Designing a nanobody against a DUF6883 domain-containing protein

The site on this DUF6883 domain-containing protein, from an unclassified Okeania, poses a problem of mixed chemistry. Aromatic and aliphatic side chains, which favor burial, lie among the polar backbone groups of a helix and several strands, which need new partners if a binder displaces their water.

The target sequence is: MWEQLEKDLREQILTLEAQPTLKTKYGQKYQIIGSLNCPNGFILNIKTIWIVTEKITKFVTLFPAQER

The starting nanobody is: QVQLVESGGGLVQPGGSLRLSCAASGFTSRILAMAWFRQAPGKEREGVSWLLIITGSTTYVDSVKDRFTISRHNANNTVYLQMNMLKPEDTAIYYCAAATAIGPEPDERYFAYWGQGTQVTVSS

The two are predicted to dock like this:
Amino acid sequence: MWEQLEKDLREQILTLEAQPTLKTKYGQKYQIIGSLNCPNGFILNIKTIWIVTEKITKFVTLFPAQER
Amino acid sequence: QVQLVESGGGLVQPGGSLRLSCAASGFTSRILAMAWFRQAPGKEREGVSWLLIITGSTTYVDSVKDRFTISRHNANNTVYLQMNMLKPEDTAIYYCAAATAIGPEPDERYFAYWGQGTQVTVSS
């Protein structure tokens, strides 16, 4: 488990507007695009995927969000 | 395309040290994590050490904890594995790998780019 990464995502990304994407048998998936402040002073734009069930919100994956 | 080239492998006596290097080139801006894996003769490939580029966090498989250190030089696209107190069971081909996606746990499946490997042999 990447404890510090998940803490940072929950503090900085999980508070942003989430877009529902796909309902699965494991829960509702959401996408959140936002900026993450990294420990070395970098700001990284990321896309994160989450699954929400009745009791928990699970981090699934993150990618760079370098758009065009 | 990302290319990874390992170096620094060789023959060393038990208790000795080696420093492996992994130079990344090409389109490296999307790399989020780098890692070292190893495959001993007759065994499955296993993860050894991981570095999240975006947070600086590191983790290690228990068998190398406190003996190996993964690090990255700020001025270049090179990741290192400092290997101390080497044992015969550390004998393996060591691979550098890079990931452009990250999940909640270290997992080989996130690593899309791999080097050719460098041999480390620990023998008296």

Structures and binding changes alike are computed predictions, not laboratory measurements. Residues are numbered sequentially along each chain, without an antibody numbering scheme.

All three binding loops take part at the start. CDR1 lies against the target's Phe63 and Pro64, CDR2 covers its Trp2, Leu5, Leu44 and Leu62, and CDR3 forms backbone hydrogen bonds with its Trp2 and Leu62. Each candidate is built from the best design so far, the template, and compared with it.

With Arg30Gly, Leu52Asn and Glu105Gly applied, predicted binding to the target is greatly reduced. In the template, Arg30 rests on target Pro64, Leu52 meets target Trp2 and Leu5, and Glu105 only grazes the site. The candidate has no reliable placement, so its contacts cannot be read. A polar amide between hydrophobic side chains is one plausible cost.

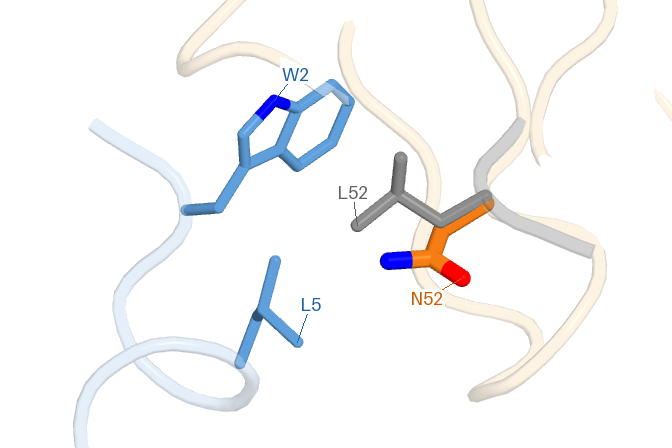
Leu52Asn, laid onto the template's pose beside target Trp2 and Leu5, with the old side chain gray, the new one orange and target residues blue. These views use one predicted model apiece and draw its polar contacts as dashes; the text follows the consensus of the predictions, so the two can differ.

Modelled binding after Glu105Lys remains comparable, and the template stays. Like the glutamate, the lysine only brushes target Met1 and Trp2, which suggests why reversing the charge matters little.

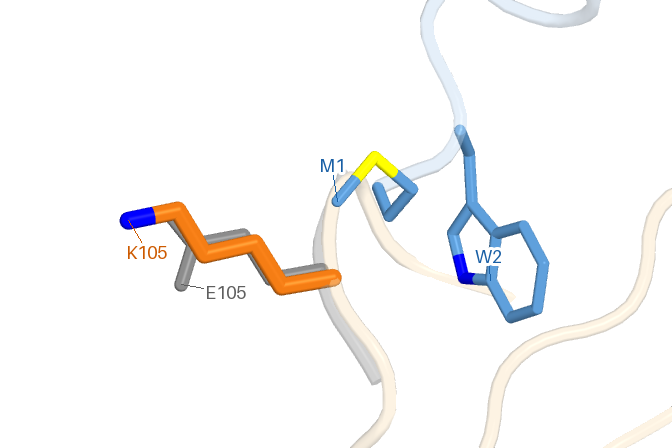
Glu105Lys near target Met1 and Trp2.

When you put Arg30Leu and Gly103Tyr into the binder, predicted affinity falls sharply, and no trustworthy complex emerges. Arg30 has target Pro64 as its partner, while Gly103 lies lightly against target Trp2, Phe59, Val60 and Thr61. A ring may not fit where glycine sits, although the two substitutions cannot be separated.

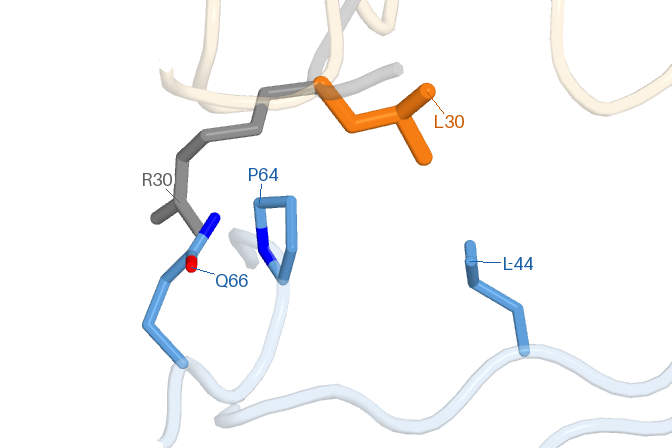
Arg30Leu with target Leu44, Pro64 and Gln66.

With Ile102Val applied, binding is predicted to be enhanced. Valine keeps both the packing and the backbone hydrogen bond with target Leu62, and its backbone gains a hydrogen bond to target Thr61. Elsewhere, binder Ile54 loses its packing against target Leu44. Being one carbon smaller may let this CDR3 residue settle better along the strand. This candidate becomes the template.

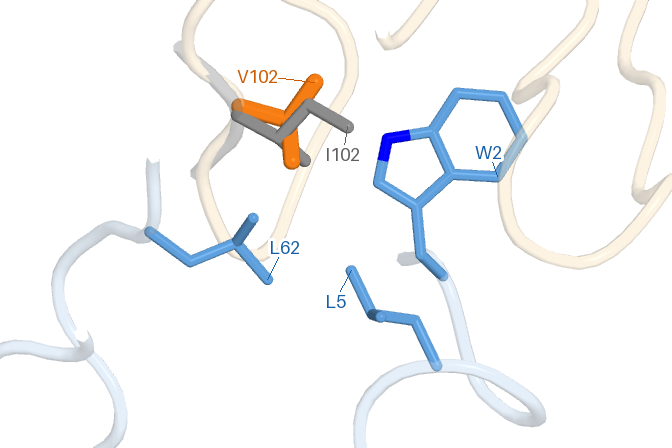
Ile102Val with target Trp2, Leu5 and Leu62.

Computed binding after Thr59Ser, Gly103Leu and Pro104Val deteriorates severely, leaving the binder's position uncertain. In the template, Thr59 touches target Trp2, while Pro104 bonds to that residue's backbone and leans on target Phe59. Replacing flexible glycine and rigid proline together probably reshapes this part of CDR3.

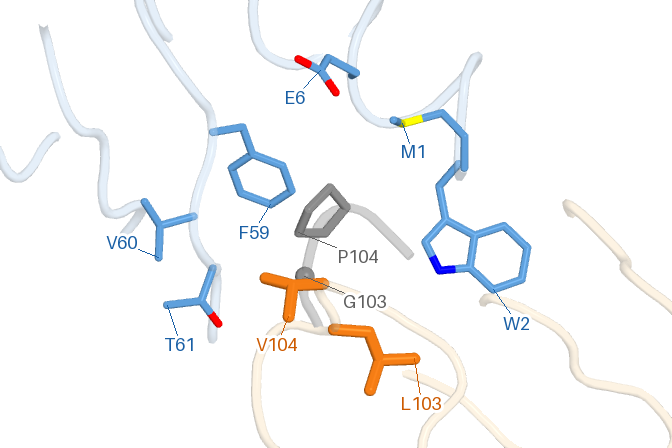
Pro104Val and Gly103Leu, laid onto the template's pose, with target Met1, Trp2, Glu6, Phe59, Val60 and Thr61.

When you put Leu52Phe, Thr55Val and Pro104Ile into the binder, expected affinity drops steeply. The original residues cover target Trp2, Leu5 and Phe59, and their replacements yield no dependable arrangement. All three newcomers are hydrophobic, so shape or loop geometry seems to matter beyond oiliness.

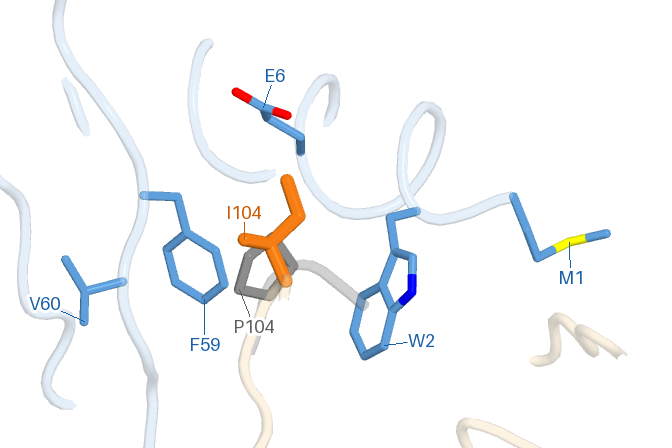
Pro104Ile with target Met1, Trp2, Glu6, Phe59 and Val60.

With Pro106Leu applied, modelled binding is greatly reduced, and here a single substitution is responsible. The proline lies against target Trp2, whereas the leucine variant cannot be placed with confidence. Proline's ring probably both fits the tryptophan and restrains the CDR3 backbone.

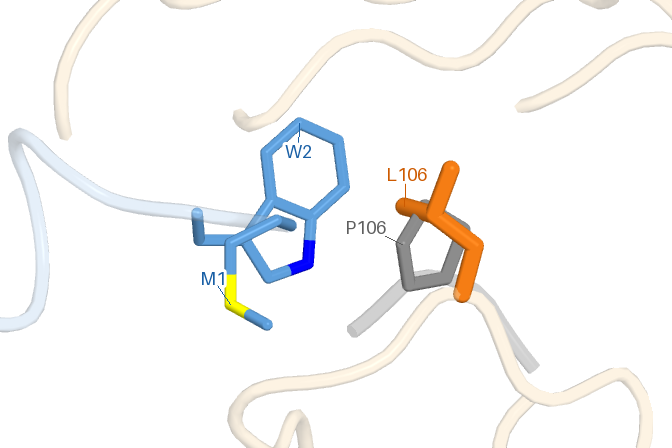
Pro106Leu beside target Met1 and Trp2.

Predicted binding after Ile54Thr, Gly103Lys and Tyr110Met deteriorates badly, with no clear bound position. In the template, Ile54 contacts target Leu5 and Leu62, and Tyr110 skims target Val60 and Thr61. Less hydrophobic surface at binder position 54, or a long charged chain at 103, could each contribute.

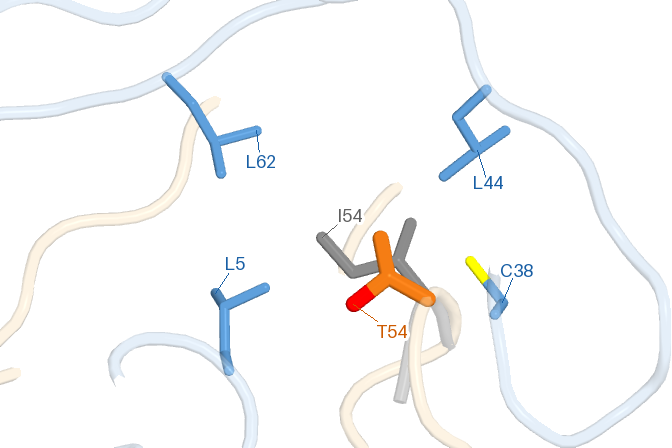
Ile54Thr among target Leu5, Cys38, Leu44 and Leu62.

When you put Thr100Met and Gly103Trp into the binder, computed affinity falls a long way, and the complex becomes uncertain. Thr100 makes only glancing contact with target Phe63 and Pro64. Crowding at the glycine, which sits next to the target's strand, is again a reasonable suspicion.

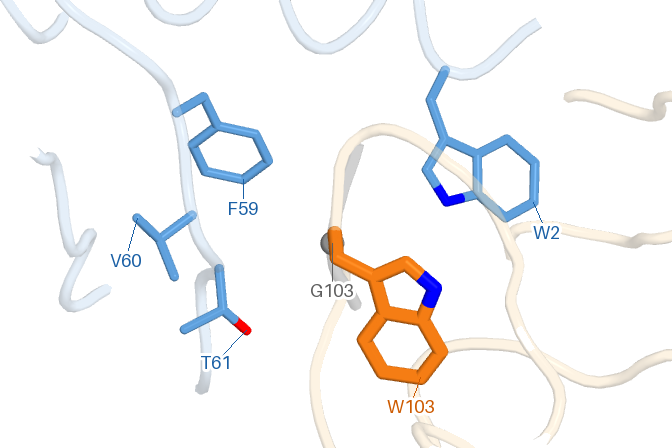
Gly103Trp with target Trp2, Phe59, Val60 and Thr61.

With Trp50Tyr, Thr58Leu and Thr59Ala applied, predicted binding is enhanced. Before and after, binder positions 50 and 59 press against target Trp2, while 58 hardly reaches it. Smaller side chains at 50 and 59 may accommodate the indole better, but the unchanged contacts do not explain the gain. All three substitutions join Val102 in the template.

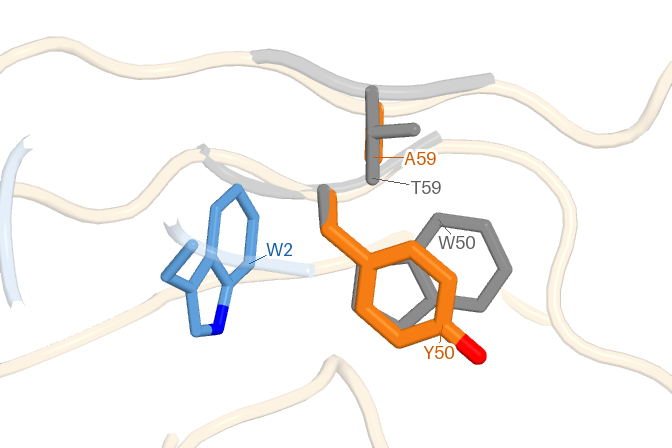
Thr59Ala and Trp50Tyr around target Trp2.

Modelled binding after Leu32Asp deteriorates severely. Leucine sits against target Phe63 and Pro64, and with aspartate no convincing complex forms. A carboxylate is costly to strip of water, and this nonpolar patch presumably offers nothing in return.

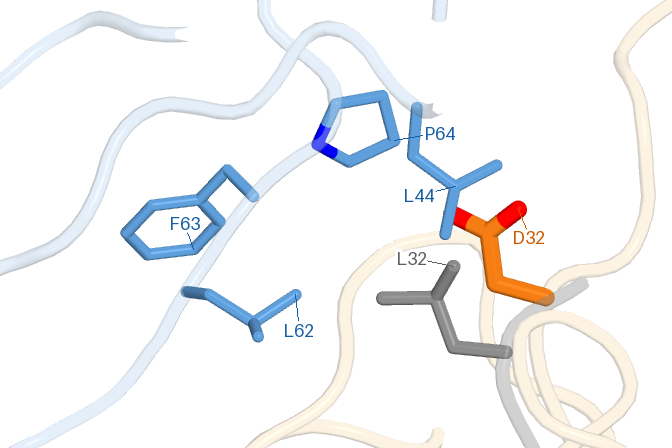
Leu32Asp with target Leu44, Leu62, Phe63 and Pro64.

When you put Leu52Asn and Val102Ile into the binder, predicted affinity falls sharply, and the new contacts cannot be established. The second substitution undoes the earlier gain beside target Thr61 and Leu62. The first again offers an amide to target Trp2 and Leu5, so both probably cost something.

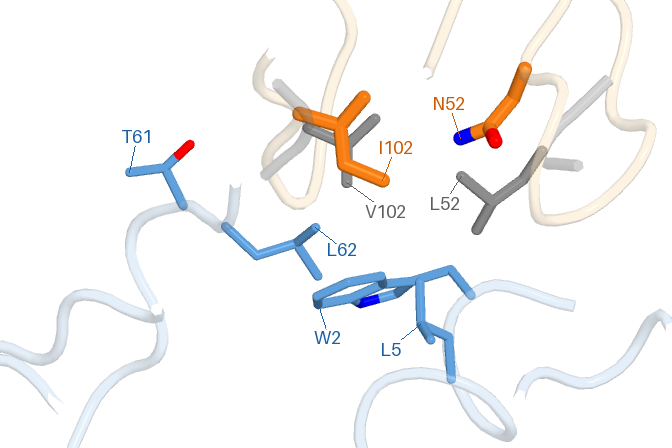
Val102Ile and Leu52Asn with target Trp2, Leu5, Thr61 and Leu62.

With Leu32Ile and Thr55Pro applied, computed binding is greatly reduced. Binder residue 32 keeps target Pro64 but trades Phe63 for Leu62, and residue 55 leaves target Leu5 for Cys38 and Pro39. The binder's Ile54 and Ala101 gain packing against target Leu44 and Phe63, respectively, while its Arg30 and Ser57 lose theirs against target Pro64 and Trp2. The interface appears to shift, perhaps because proline bends CDR2.

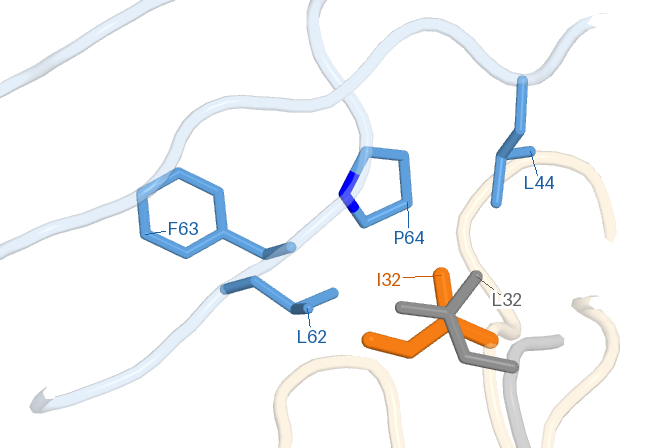
Leu32Ile with target Leu44, Leu62, Phe63 and Pro64.

Expected binding after Thr100Pro deteriorates. Either residue only grazes target Phe63 and Pro64, so contacts offer no explanation. Proline may constrain the loop unfavorably here.

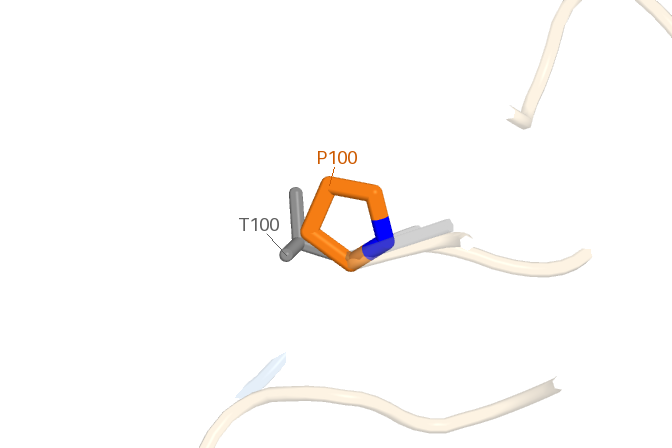
Thr100Pro, with no target residue near enough to be drawn.

When you put Arg30Phe, Leu52Asp and Leu58Thr into the binder, modelled affinity drops steeply, and no reliable placement is found. The candidate replaces a partner of target Pro64 and reverses one retained substitution. The likeliest cost, though not isolated, is a charge where Leu52 meets target Trp2 and Leu5.

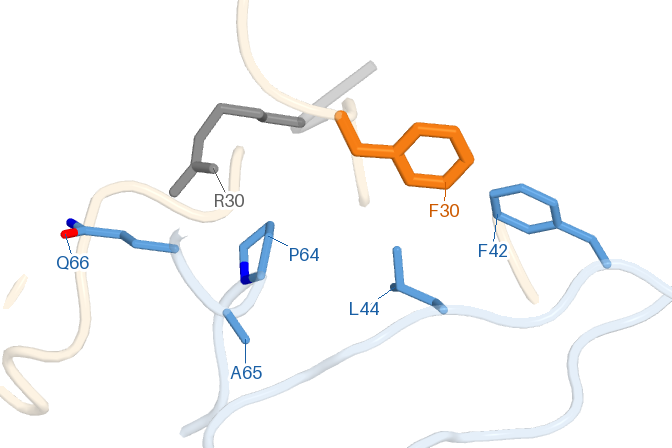
Arg30Phe, laid onto the template's pose, with target Phe42, Leu44, Pro64, Ala65 and Gln66.

With Arg30Ser and Ser57Glu applied, binding is predicted to be enhanced. Ser30 gives up arginine's packing and only brushes target Leu44 and Pro64. Glu57 keeps serine's contact with target Trp2, adds packing against target Gln4, and hydrogen bonds to the backbone of target Glu3, Gln4 and Leu5. These residues begin a helix, where unpaired backbone NH groups and a partial positive charge suit a carboxylate. Such capping plausibly explains the gain, although neither substitution is tested alone. Both enter the template.

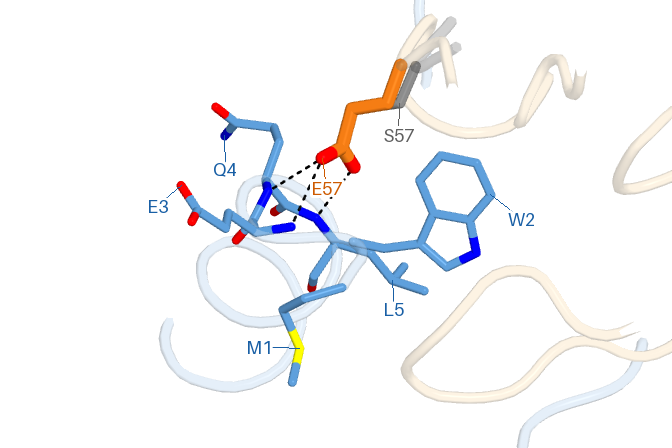
Ser57Glu with target Met1, Trp2, Glu3, Gln4 and Leu5.

Computed binding after Ala59Leu and Ala101Phe deteriorates. Binder residue 59 still touches target Trp2, and Phe101 packs against target Phe63, which alanine scarcely reaches. Added contact need not help: either larger side chain may disturb the surrounding fit.

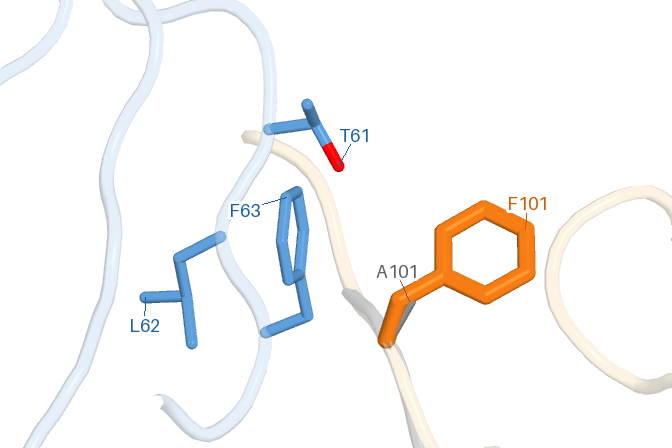
Ala101Phe with target Thr61, Leu62 and Phe63.

When you put Ser29Arg, Ile53Tyr and Gly103Thr into the binder, predicted affinity falls sharply. Binder position 29 still has no steady partner, and 53 still only skims target Pro39. Thr103 gains a backbone hydrogen bond to target Trp2, but binder Pro104 loses its own bond to that residue, and binder Ile54 loses packing against target Leu36. This suggests that a side chain at 103 rearranges the loop.

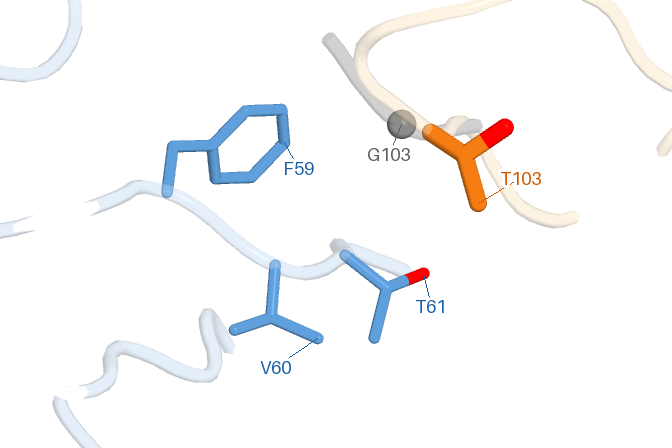
Gly103Thr with target Phe59, Val60 and Thr61.

The best design overall carries Arg30Ser, Trp50Tyr, Ser57Glu, Thr58Leu, Thr59Ala and Ile102Val. It is predicted to bind far better than the starting nanobody, and its interface is modelled with confidence.

Its sequence is: QVQLVESGGGLVQPGGSLRLSCAASGFTSSILAMAWFRQAPGKEREGVSYLLIITGELAYVDSVKDRFTISRHNANNTVYLQMNMLKPEDTAIYYCAAATAVGPEPDERYFAYWGQGTQVTVSS

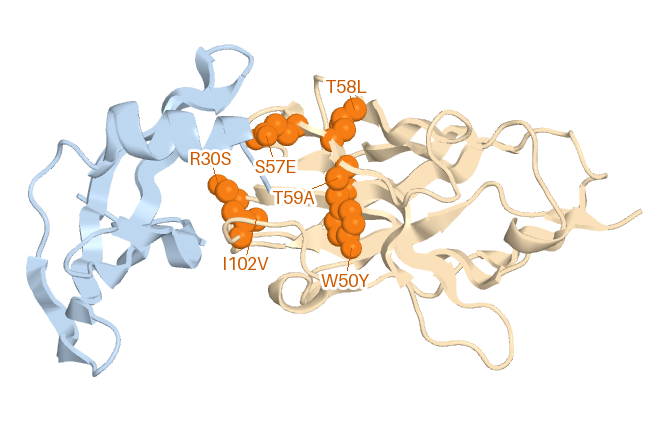
The whole final complex, with the target pale blue, the binder pale orange and side chains that differ from the start as orange spheres.

The predictions favor a binder that encloses target Trp2 with closely fitting, mostly nonpolar side chains, here Tyr50, Leu52, Ala59 and Pro106. They also favor hydrophobic cover nearby, with binder Leu32 on target Pro64 and binder Ile54 among target Leu5, Leu36, Cys38 and Leu62. Polar contacts go mainly to the target's backbone: a glutamate at binder position 57 meets the start of the helix, while the backbones of binder Val102 and Pro104 pair with target Leu62 and Trp2. At 102, valine is preferred to isoleucine.

In the binder, the predictions argue most directly against aspartate at 32, proline at 100 and leucine at 106. Every candidate that replaces Leu52, Gly103 or Pro104 also fares far worse, always alongside other substitutions, so keeping those three is prudent, as is avoiding added bulk at 59 and 101 together.